# Shaping a minibinder against a bacterial N-acetyltransferase

Our target is a bacterial protein N-acetyltransferase of the RimJ/RimL family.

Target sequence: MDELINVFLRKMSSNDISLVEEWLNKEHIKKWFGDPQEWLDEINNFNGQYSWIVHHIVEYNQVPIGFCQYYDVGKTGEGYAWDNEPLGTYGIDYLIGDEQLLGKGIGNKLVKELNKRVIDNEKPVQLIADPIKENIASIRVLVNNGYNFDKVTGLYKLIVKNQVE

Starting binder sequence: NNLMTYEDFMYAMAQVIVPLENHLGETLPDDVLDQLVAAKSKQELYDIMTDNTDIEKDMADIFAQKFLDVAEQYKKDAAEAARLAQ

Structure prediction before any mutation:
């Protein structure tokens, strides 16, 4: 991978929502993310009910190409694979809206930047992801960023050592 | 029959498959991954790699052995977890 891949994360604003809707409705996104409306319900309320989720637009060479977010899993309520994870566990989600940008190392850099953002801002004990098992491309990105599969929970986890006081 | 269950394969992604892809400098096509999941022996793992990539024969042997070791370790861990959950 070229170390010159330039990925920047900026906070999402209401002006971005129509672009996120466009991405969520693409076939390669629906395949793994499911019904666009379920995600849009959260995203449309990012300044209110879902303000505890930190939403970003992913820029590649200053062009918006995708979406990512992180969140304290302790705030999701019950019924998730992470129900029993310790305090300080943060979840991540990401997508790249342009199918032609897949397989170019952009996802690896995106997750690297997102992980750094969570670590710097939240001082987590661990980061987790719950990709659909068939989404091998997403799994590769996570593993390349140091995530390991946890057999008990079925989550991919990145343990953040020596960060807890 | 198969060396790995699907859950074994998910675990092997981190331990073997991604390191193998990093060694090759390329990702494996989905049909090659499906063959690896369905493999029933170390020899099949070796043959899948050498038939579908330009991997060096000595490295193919090393990665085939890593696949086998991960499959055996995963089975031991699953059996221990099942016993402790009683």
């Amino acid at each position: 991978m070229d170390e010159l891949i330039n990925v920047f994360l900026r906070k999402m604003s209401s002006n971005d929502i129509s672009l996120v809707e466009e991405w969520l409705n693409k076939e390669h996104i629906k395949k793994w993310f499911g019904d666009p409306q379920e995600w849009l319900d959260e995203i449309n309320n990012f300044n209110g009910q879902y303000s505890w989720i930190v939403h970003h637009i992913v820029e590649y060479n200053q062009v918006p190409i995708g979406f990512c977010q992180y969140y304290d899993v302790g705030k999701t309520g019950e019924g998730y694979a992470w129900d029993n994870e310790p305090l300080g566990t943060y979840g991540i989600d990401y997508l790249i809206g342009d199918e032609q940008l897949l397989g170019k190392g952009i996802g690896n850099k995106l997750v690297k930047e997102l992980n750094k953002r969570v670590i710097d801002n939240e001082k987590p004990v661990q980061l987790i992801a719950d990709p659909i098992k068939e989404n091998i491309a997403s799994i590769r990105v996570l593993v390349n960023n140091g995530y390991n599969f946890d057999k008990v929970t079925g989550l991919y986890k990145l343990i953040v050592k020596n960060q807890v006081e | 029959n198969n060396l790995m269950t699907y859950e074994d394969f998910m675990y092997a992604m981190a331990q073997v498959i991604v390191p193998l892809e990093n060694h090759l400098g390329e990702t494996l096509p989905d049909d090659v991954l499906d063959q690896l999941v369905a493999a029933k022996s170390k020899q099949e793992l070796y043959d899948i790699m050498t038939d579908n990539t330009d991997i060096e024969k000595d490295m193919a042997d090393i990665f085939a052995q890593k696949f086998l070791d991960v499959a055996e370790q995963y089975k031991k861990d699953a059996a221990e977890a099942a016993r402790l959950a009683q």

Every structure here is computed, and every verdict on binding is a prediction from a modeled interface, not a measurement.

## 1. Y6L

The predicted affinity conferred by Y6L trails that of the starting design. In the binder's first helix, we trade the aromatic ring and hydroxyl of Tyr6 for a smaller, branched hydrocarbon. Neither version settles into a reliable position on the target, so we have no contacts to explain the loss, and we keep the starting design.

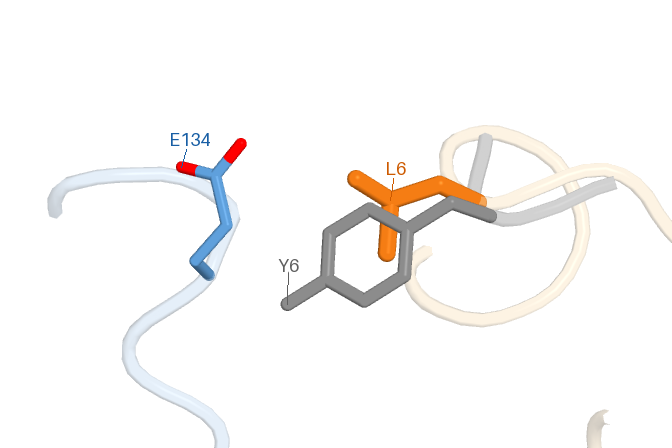
Y6L near target Glu134, with the old binder laid onto the new pose, the old side chain in gray, the new one in orange and the target residue in blue. Dashes in these pictures mark polar contacts in a single prediction; the text goes by what most predictions agree on, which may be fewer bonds.

## 2. D8E+E26R

The D8E+E26R mutant is predicted to bind the target worse than the starting design. Binder Asp8, in the first helix, grows by one carbon and keeps its negative charge, while Glu26, in a loop, turns from negative to positive. The binding mode is uncertain before and after, and since the changes arrive together, we cannot blame either one.

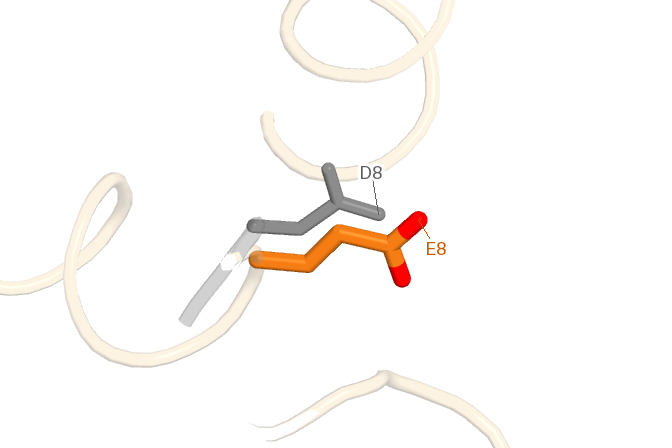
The D8E change, with no target residue near enough to be drawn.

## 3. E21L

As a result of E21L, predicted affinity decreases. Binder Glu21, late in the first helix, gives up its carboxylate for a hydrophobic side chain. Leucine is generally comfortable in a helix, but it cannot form salt bridges. Whether that matters here is unclear, because neither design docks convincingly.

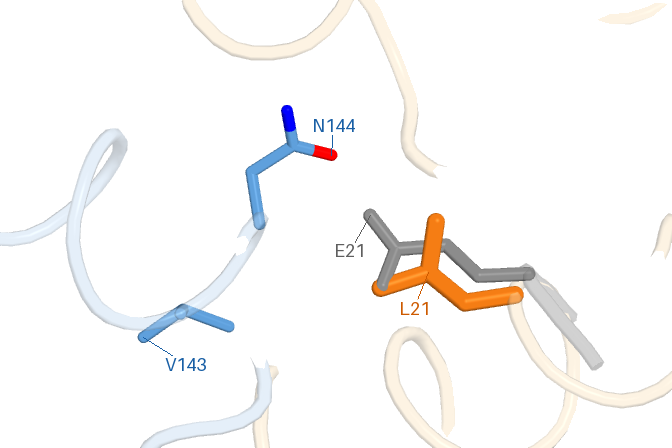
E21L with target Val143 and Asn144, the old binder superimposed on the new pose.

## 4. E7P+E21W

We set the E7P+E21W mutant against the starting design, still the best design so far, and its computed binding is inferior. The binder's first helix loses two acids, gaining a bulky tryptophan and a proline, which lacks the backbone hydrogen that helical hydrogen bonds use. Both mutants that replace Glu21 fall short, which may mean the acid is useful, but we have no dependable contacts to support that reading.

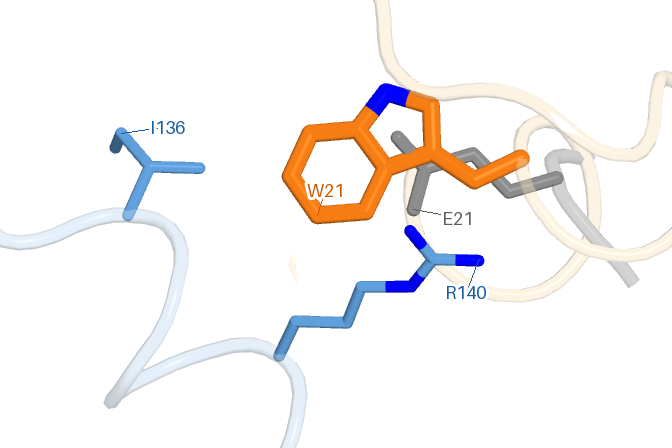
E21W with target Ile136 and Arg140.

## 5. M13I

The modeled affinity conferred by M13I falls below that of the starting design. Binder Met13, in the middle of the first helix, stays hydrophobic but becomes stiffer, since isoleucine branches right next to the backbone. Shape could be the issue, although we cannot place either side chain on the target with any assurance.

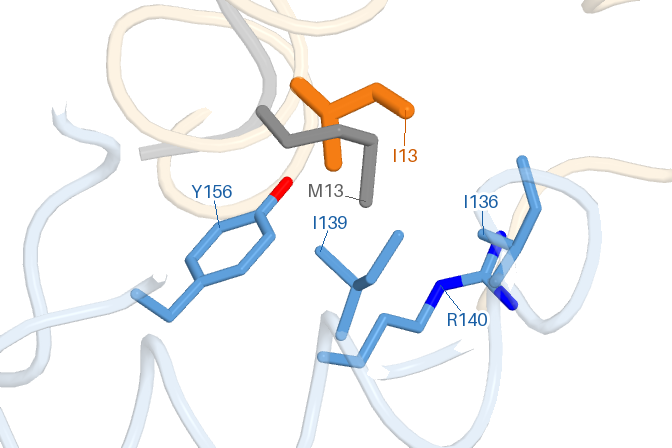
M13I with target Ile136, Ile139, Arg140 and Tyr156.

## 6. M13R+L28I

The M13R+L28I mutant is expected to bind the target less well than the starting design. This time binder Met13 becomes positively charged, and Leu28, in the loop after the first helix, becomes its isomer. The docking remains unresolved, so the cause is open. We can say only that neither mutant lacking Met13 improves on the original.

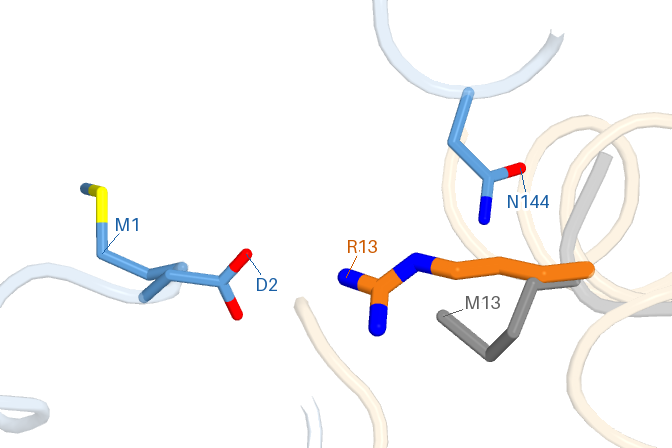
M13R with target Met1, Asp2 and Asn144, the old binder superimposed on the new pose.

## 7. L28W

With L28W, computed affinity drops relative to the starting design. Here the binder's loop residue Leu28 changes alone, to a much larger indole ring. That offers more hydrophobic surface, yet the binder still finds no well-defined seat on the target, and contacts cannot account for the result.

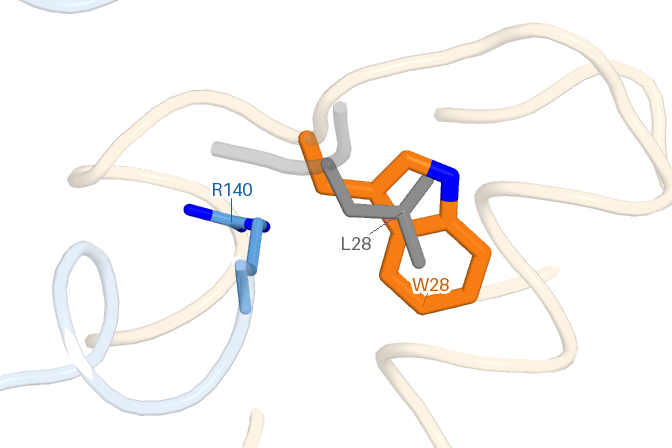
L28W with target Arg140.

## 8. D8E+A71K

We compare the D8E+A71K mutant with the starting design, and its predicted binding is superior. It becomes the best design so far, and we carry both changes forward.

The binder now takes up a well-defined position, with its first helix against the target. Curiously, neither Glu8 in that helix nor Lys71 in the fourth makes a steady contact with the target, so direct interactions do not explain the gain. The effect may be indirect: glutamate favors helices more than aspartate does, and lysine suits an exposed surface. But D8E also appears in the weaker D8E+E26R mutant, and neither change is tested alone, so the credit belongs to the pair.

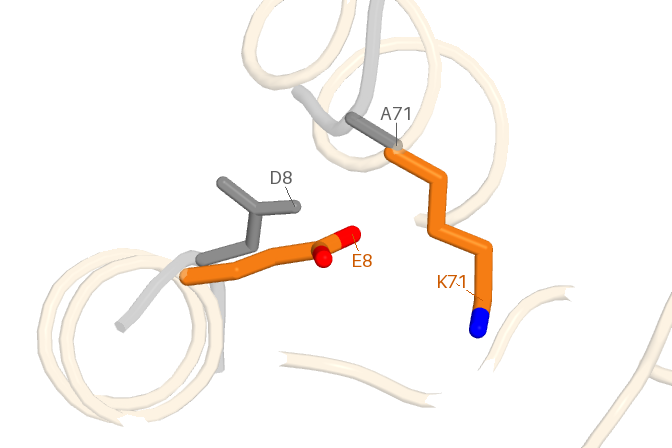
D8E+A71K, with no target residue close enough to be drawn.

## 9. N22H+L28Y

The predicted affinity conferred by N22H+L28Y trails far behind that of the best design so far. Before the changes, binder Asn22, near the end of the first helix, hydrogen-bonds to target Asn144, and binder Leu28 makes a backbone hydrogen bond from the loop to target Arg140. Afterward, the binder has no clear placement.

Histidine may not reproduce the geometry of asparagine's amide, and a bulky tyrosine may reshape the loop. Either could disturb these polar links to the same target helix, and we cannot separate the two.

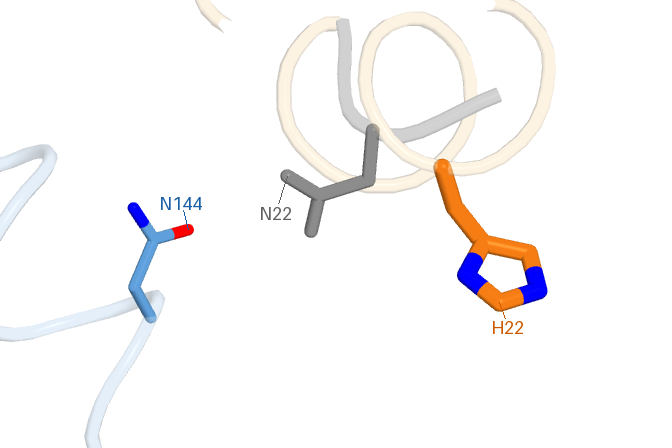
N22H with target Asn144.

## 10. Q15K

The Q15K mutant is predicted to bind worse than the best design so far. Binder Gln15, in the first helix, only grazes target Asn148, yet with lysine there the docking becomes uncertain. So faint a contact hardly explains the loss. One possibility is that an added positive charge is unwelcome on a target surface that already carries Lys133, Arg140 and Lys151.

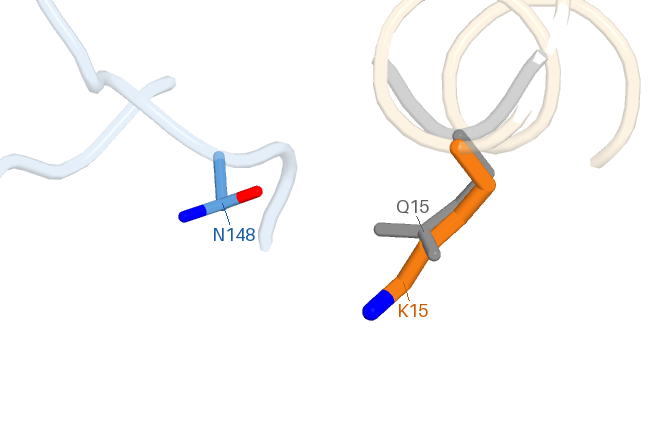
Q15K with target Asn148.

## 11. Y6F+M10Q

As a result of Y6F+M10Q, modeled affinity decreases. In the best design so far, binder Tyr6 rests against target Lys133. One helical turn along, binder Met10 nestles among target Lys133, Ile139, Phe149 and Tyr156, with a backbone hydrogen bond to that tyrosine. The mutant has no trustworthy binding mode.

Glutamine is about as long as methionine, but its polar amide is plausibly a poor match for this largely hydrophobic patch. The missing hydroxyl at binder position 6 may contribute too.

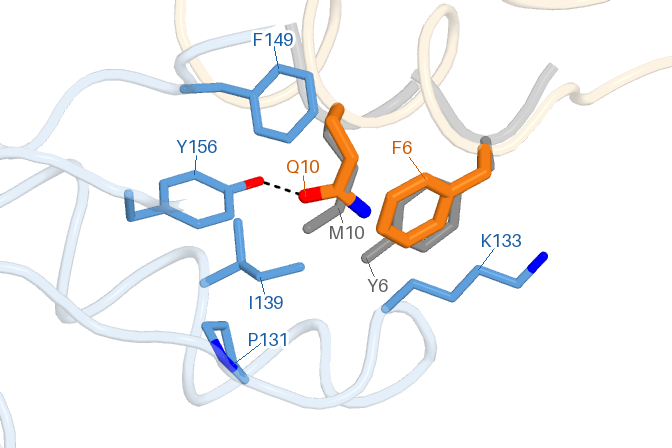
Y6F+M10Q with target Pro131, Lys133, Ile139, Phe149 and Tyr156.

## 12. E7Q+A14K

Set against the best design so far, the E7Q+A14K mutant is far inferior in computed binding. Both positions lie in the binder's first helix, where Glu7 leans on target Phe149 and Ala14 sits against target Val143. Once they change, we can no longer place the binder reliably.

A small alanine lets two helices approach closely, so a long, charged lysine could crowd the valine. The pair also removes an acid and adds a base opposite a target surface with several positive charges. Both explanations are inferences, and neither change is isolated.

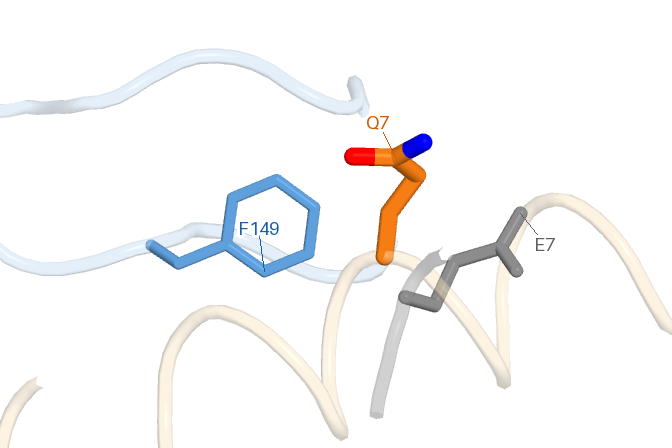
E7Q with target Phe149, the mutant laid onto the earlier design's pose.

## 13. M10E+Q15I

The expected affinity conferred by M10E+Q15I lies far below that of the best design so far. Binder Met10, which touches target Lys133, Ile139, Phe149 and Tyr156, becomes an acid, and binder Gln15, which brushes target Asn148, becomes hydrophobic. The defined binding mode disappears.

Burying a carboxylate among nonpolar groups is costly, even with a lysine nearby. That would agree with the weaker mutant carrying glutamine at position 10, although a second change clouds the picture each time.

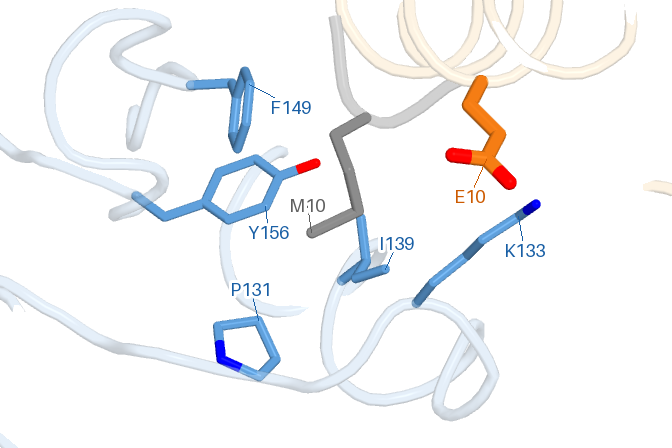
M10E with target Pro131, Lys133, Ile139, Phe149 and Tyr156, the mutant laid onto the earlier design's pose.

## 14. Y11D

The Y11D mutant is predicted to bind the target far better than the best design so far, and we carry it forward alongside D8E+A71K. Binder Tyr11, in the first helix, lies against target Phe149 and Lys151. Asp11 keeps the contact with Phe149, and now touches target Tyr156 and hydrogen-bonds to it.

The whole binder also shifts. Its Tyr6 gains a contact with target Glu134, its Glu7 with target Lys133, and its Glu8 with target Phe149. In exchange, binder Phe9 leaves target Lys133 and Ile136, and binder Met10 also leaves Lys133.

This is a single change, so it earns the credit. A reasonable inference is that removing the large ring lets the helix settle differently, while the short carboxylate accepts a hydrogen bond from the target tyrosine's hydroxyl. The negative charge may also suit the nearby target lysines.

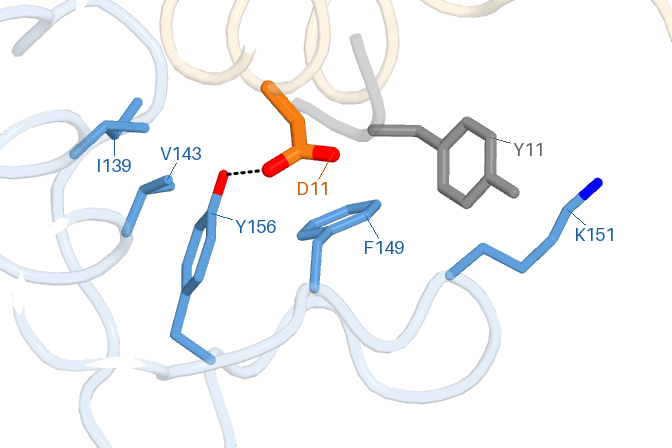
Y11D with target Ile139, Val143, Phe149, Lys151 and Tyr156.

## 15. E8D+D11T

As a result of E8D+D11T, predicted affinity falls sharply. In the best design so far, binder Glu8 reaches target Phe149 and Lys151, while binder Asp11 touches target Phe149 and hydrogen-bonds to Tyr156. The mutant no longer docks in a dependable way.

Aspartate at position 8 keeps the charge but shortens the reach. Threonine at position 11 is small but neutral and branched, which suggests that small size alone may not be enough there. We cannot divide the loss between the two changes, and we keep neither.

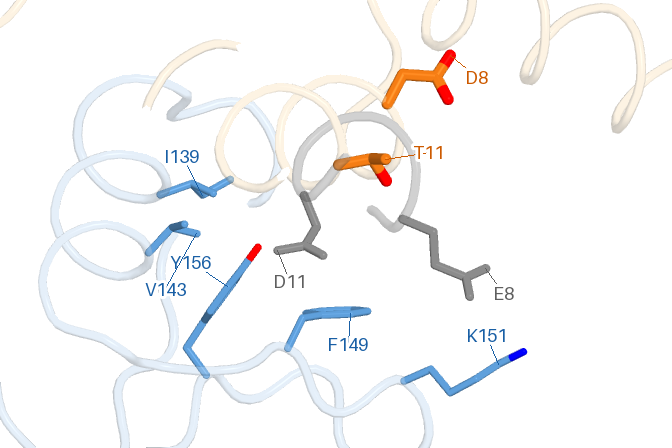
E8D+D11T with target Ile139, Val143, Phe149, Lys151 and Tyr156, the mutant laid onto the earlier design's pose.

## What this target wants from a binder

The best design overall is D8E+Y11D+A71K. Its interface is modeled with confidence, and it is predicted to bind far better than the starting design.

Final binder sequence: NNLMTYEEFMDAMAQVIVPLENHLGETLPDDVLDQLVAAKSKQELYDIMTDNTDIEKDMADIFAQKFLDVKEQYKKDAAEAARLAQ

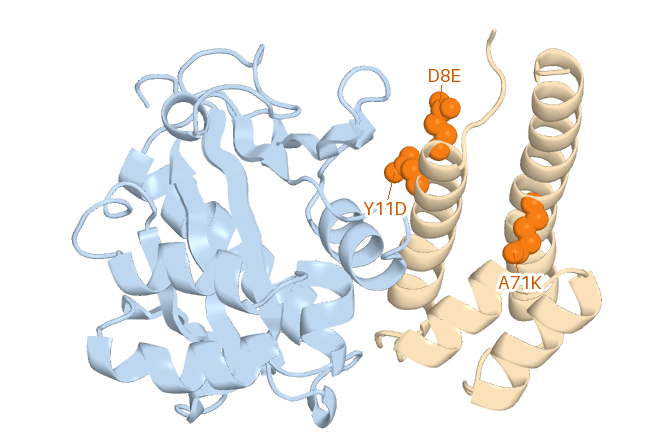
The whole final complex, with the target in pale blue, the binder in pale orange and the side chains changed by D8E+Y11D+A71K as orange spheres.

The predictions favor a binder whose first helix carries most of the interface, beginning with an acidic cluster. Our clearest lesson is binder position 11, where a short aspartate, hydrogen-bonded to target Tyr156, does far better than tyrosine. Beside it, binder Glu7 and Glu8 both lie against target Phe149 and reach Lys133 and Lys151, respectively, while binder Tyr6 meets target Lys133 and Glu134.

Through the middle of that helix, the favored design is hydrophobic. Binder Met10 now touches target Glu134 and Ile136, and the small Ala14 fits against target Ile139 and Val143. Binder Ile17 meets target Ile136 and Arg140, and binder Val18 meets target Arg140, Val143 and Asn144. Then comes another acid, binder Glu21, whose salt bridge with target Arg140 may explain in hindsight why its replacements fare worse.

Beyond the helix, binder Thr27 hydrogen-bonds to the backbone of target Gly103 and Gly105. In the binder's second helix, Asp30, Leu33 and Val37 touch target Leu102, Ala137 and Ile136, respectively. These positions, like 17 and 18, are never varied, so their case rests on the modeled structure alone.

Finally, the predictions disfavor added positive charge on the binder's first helix, polar replacements for Met10, bulk at position 14 and large rings at position 28, though much of that evidence comes from paired changes. What they favor is a compact hydrophobic face, flanked by acids that can meet the target's lysines, arginine and tyrosine.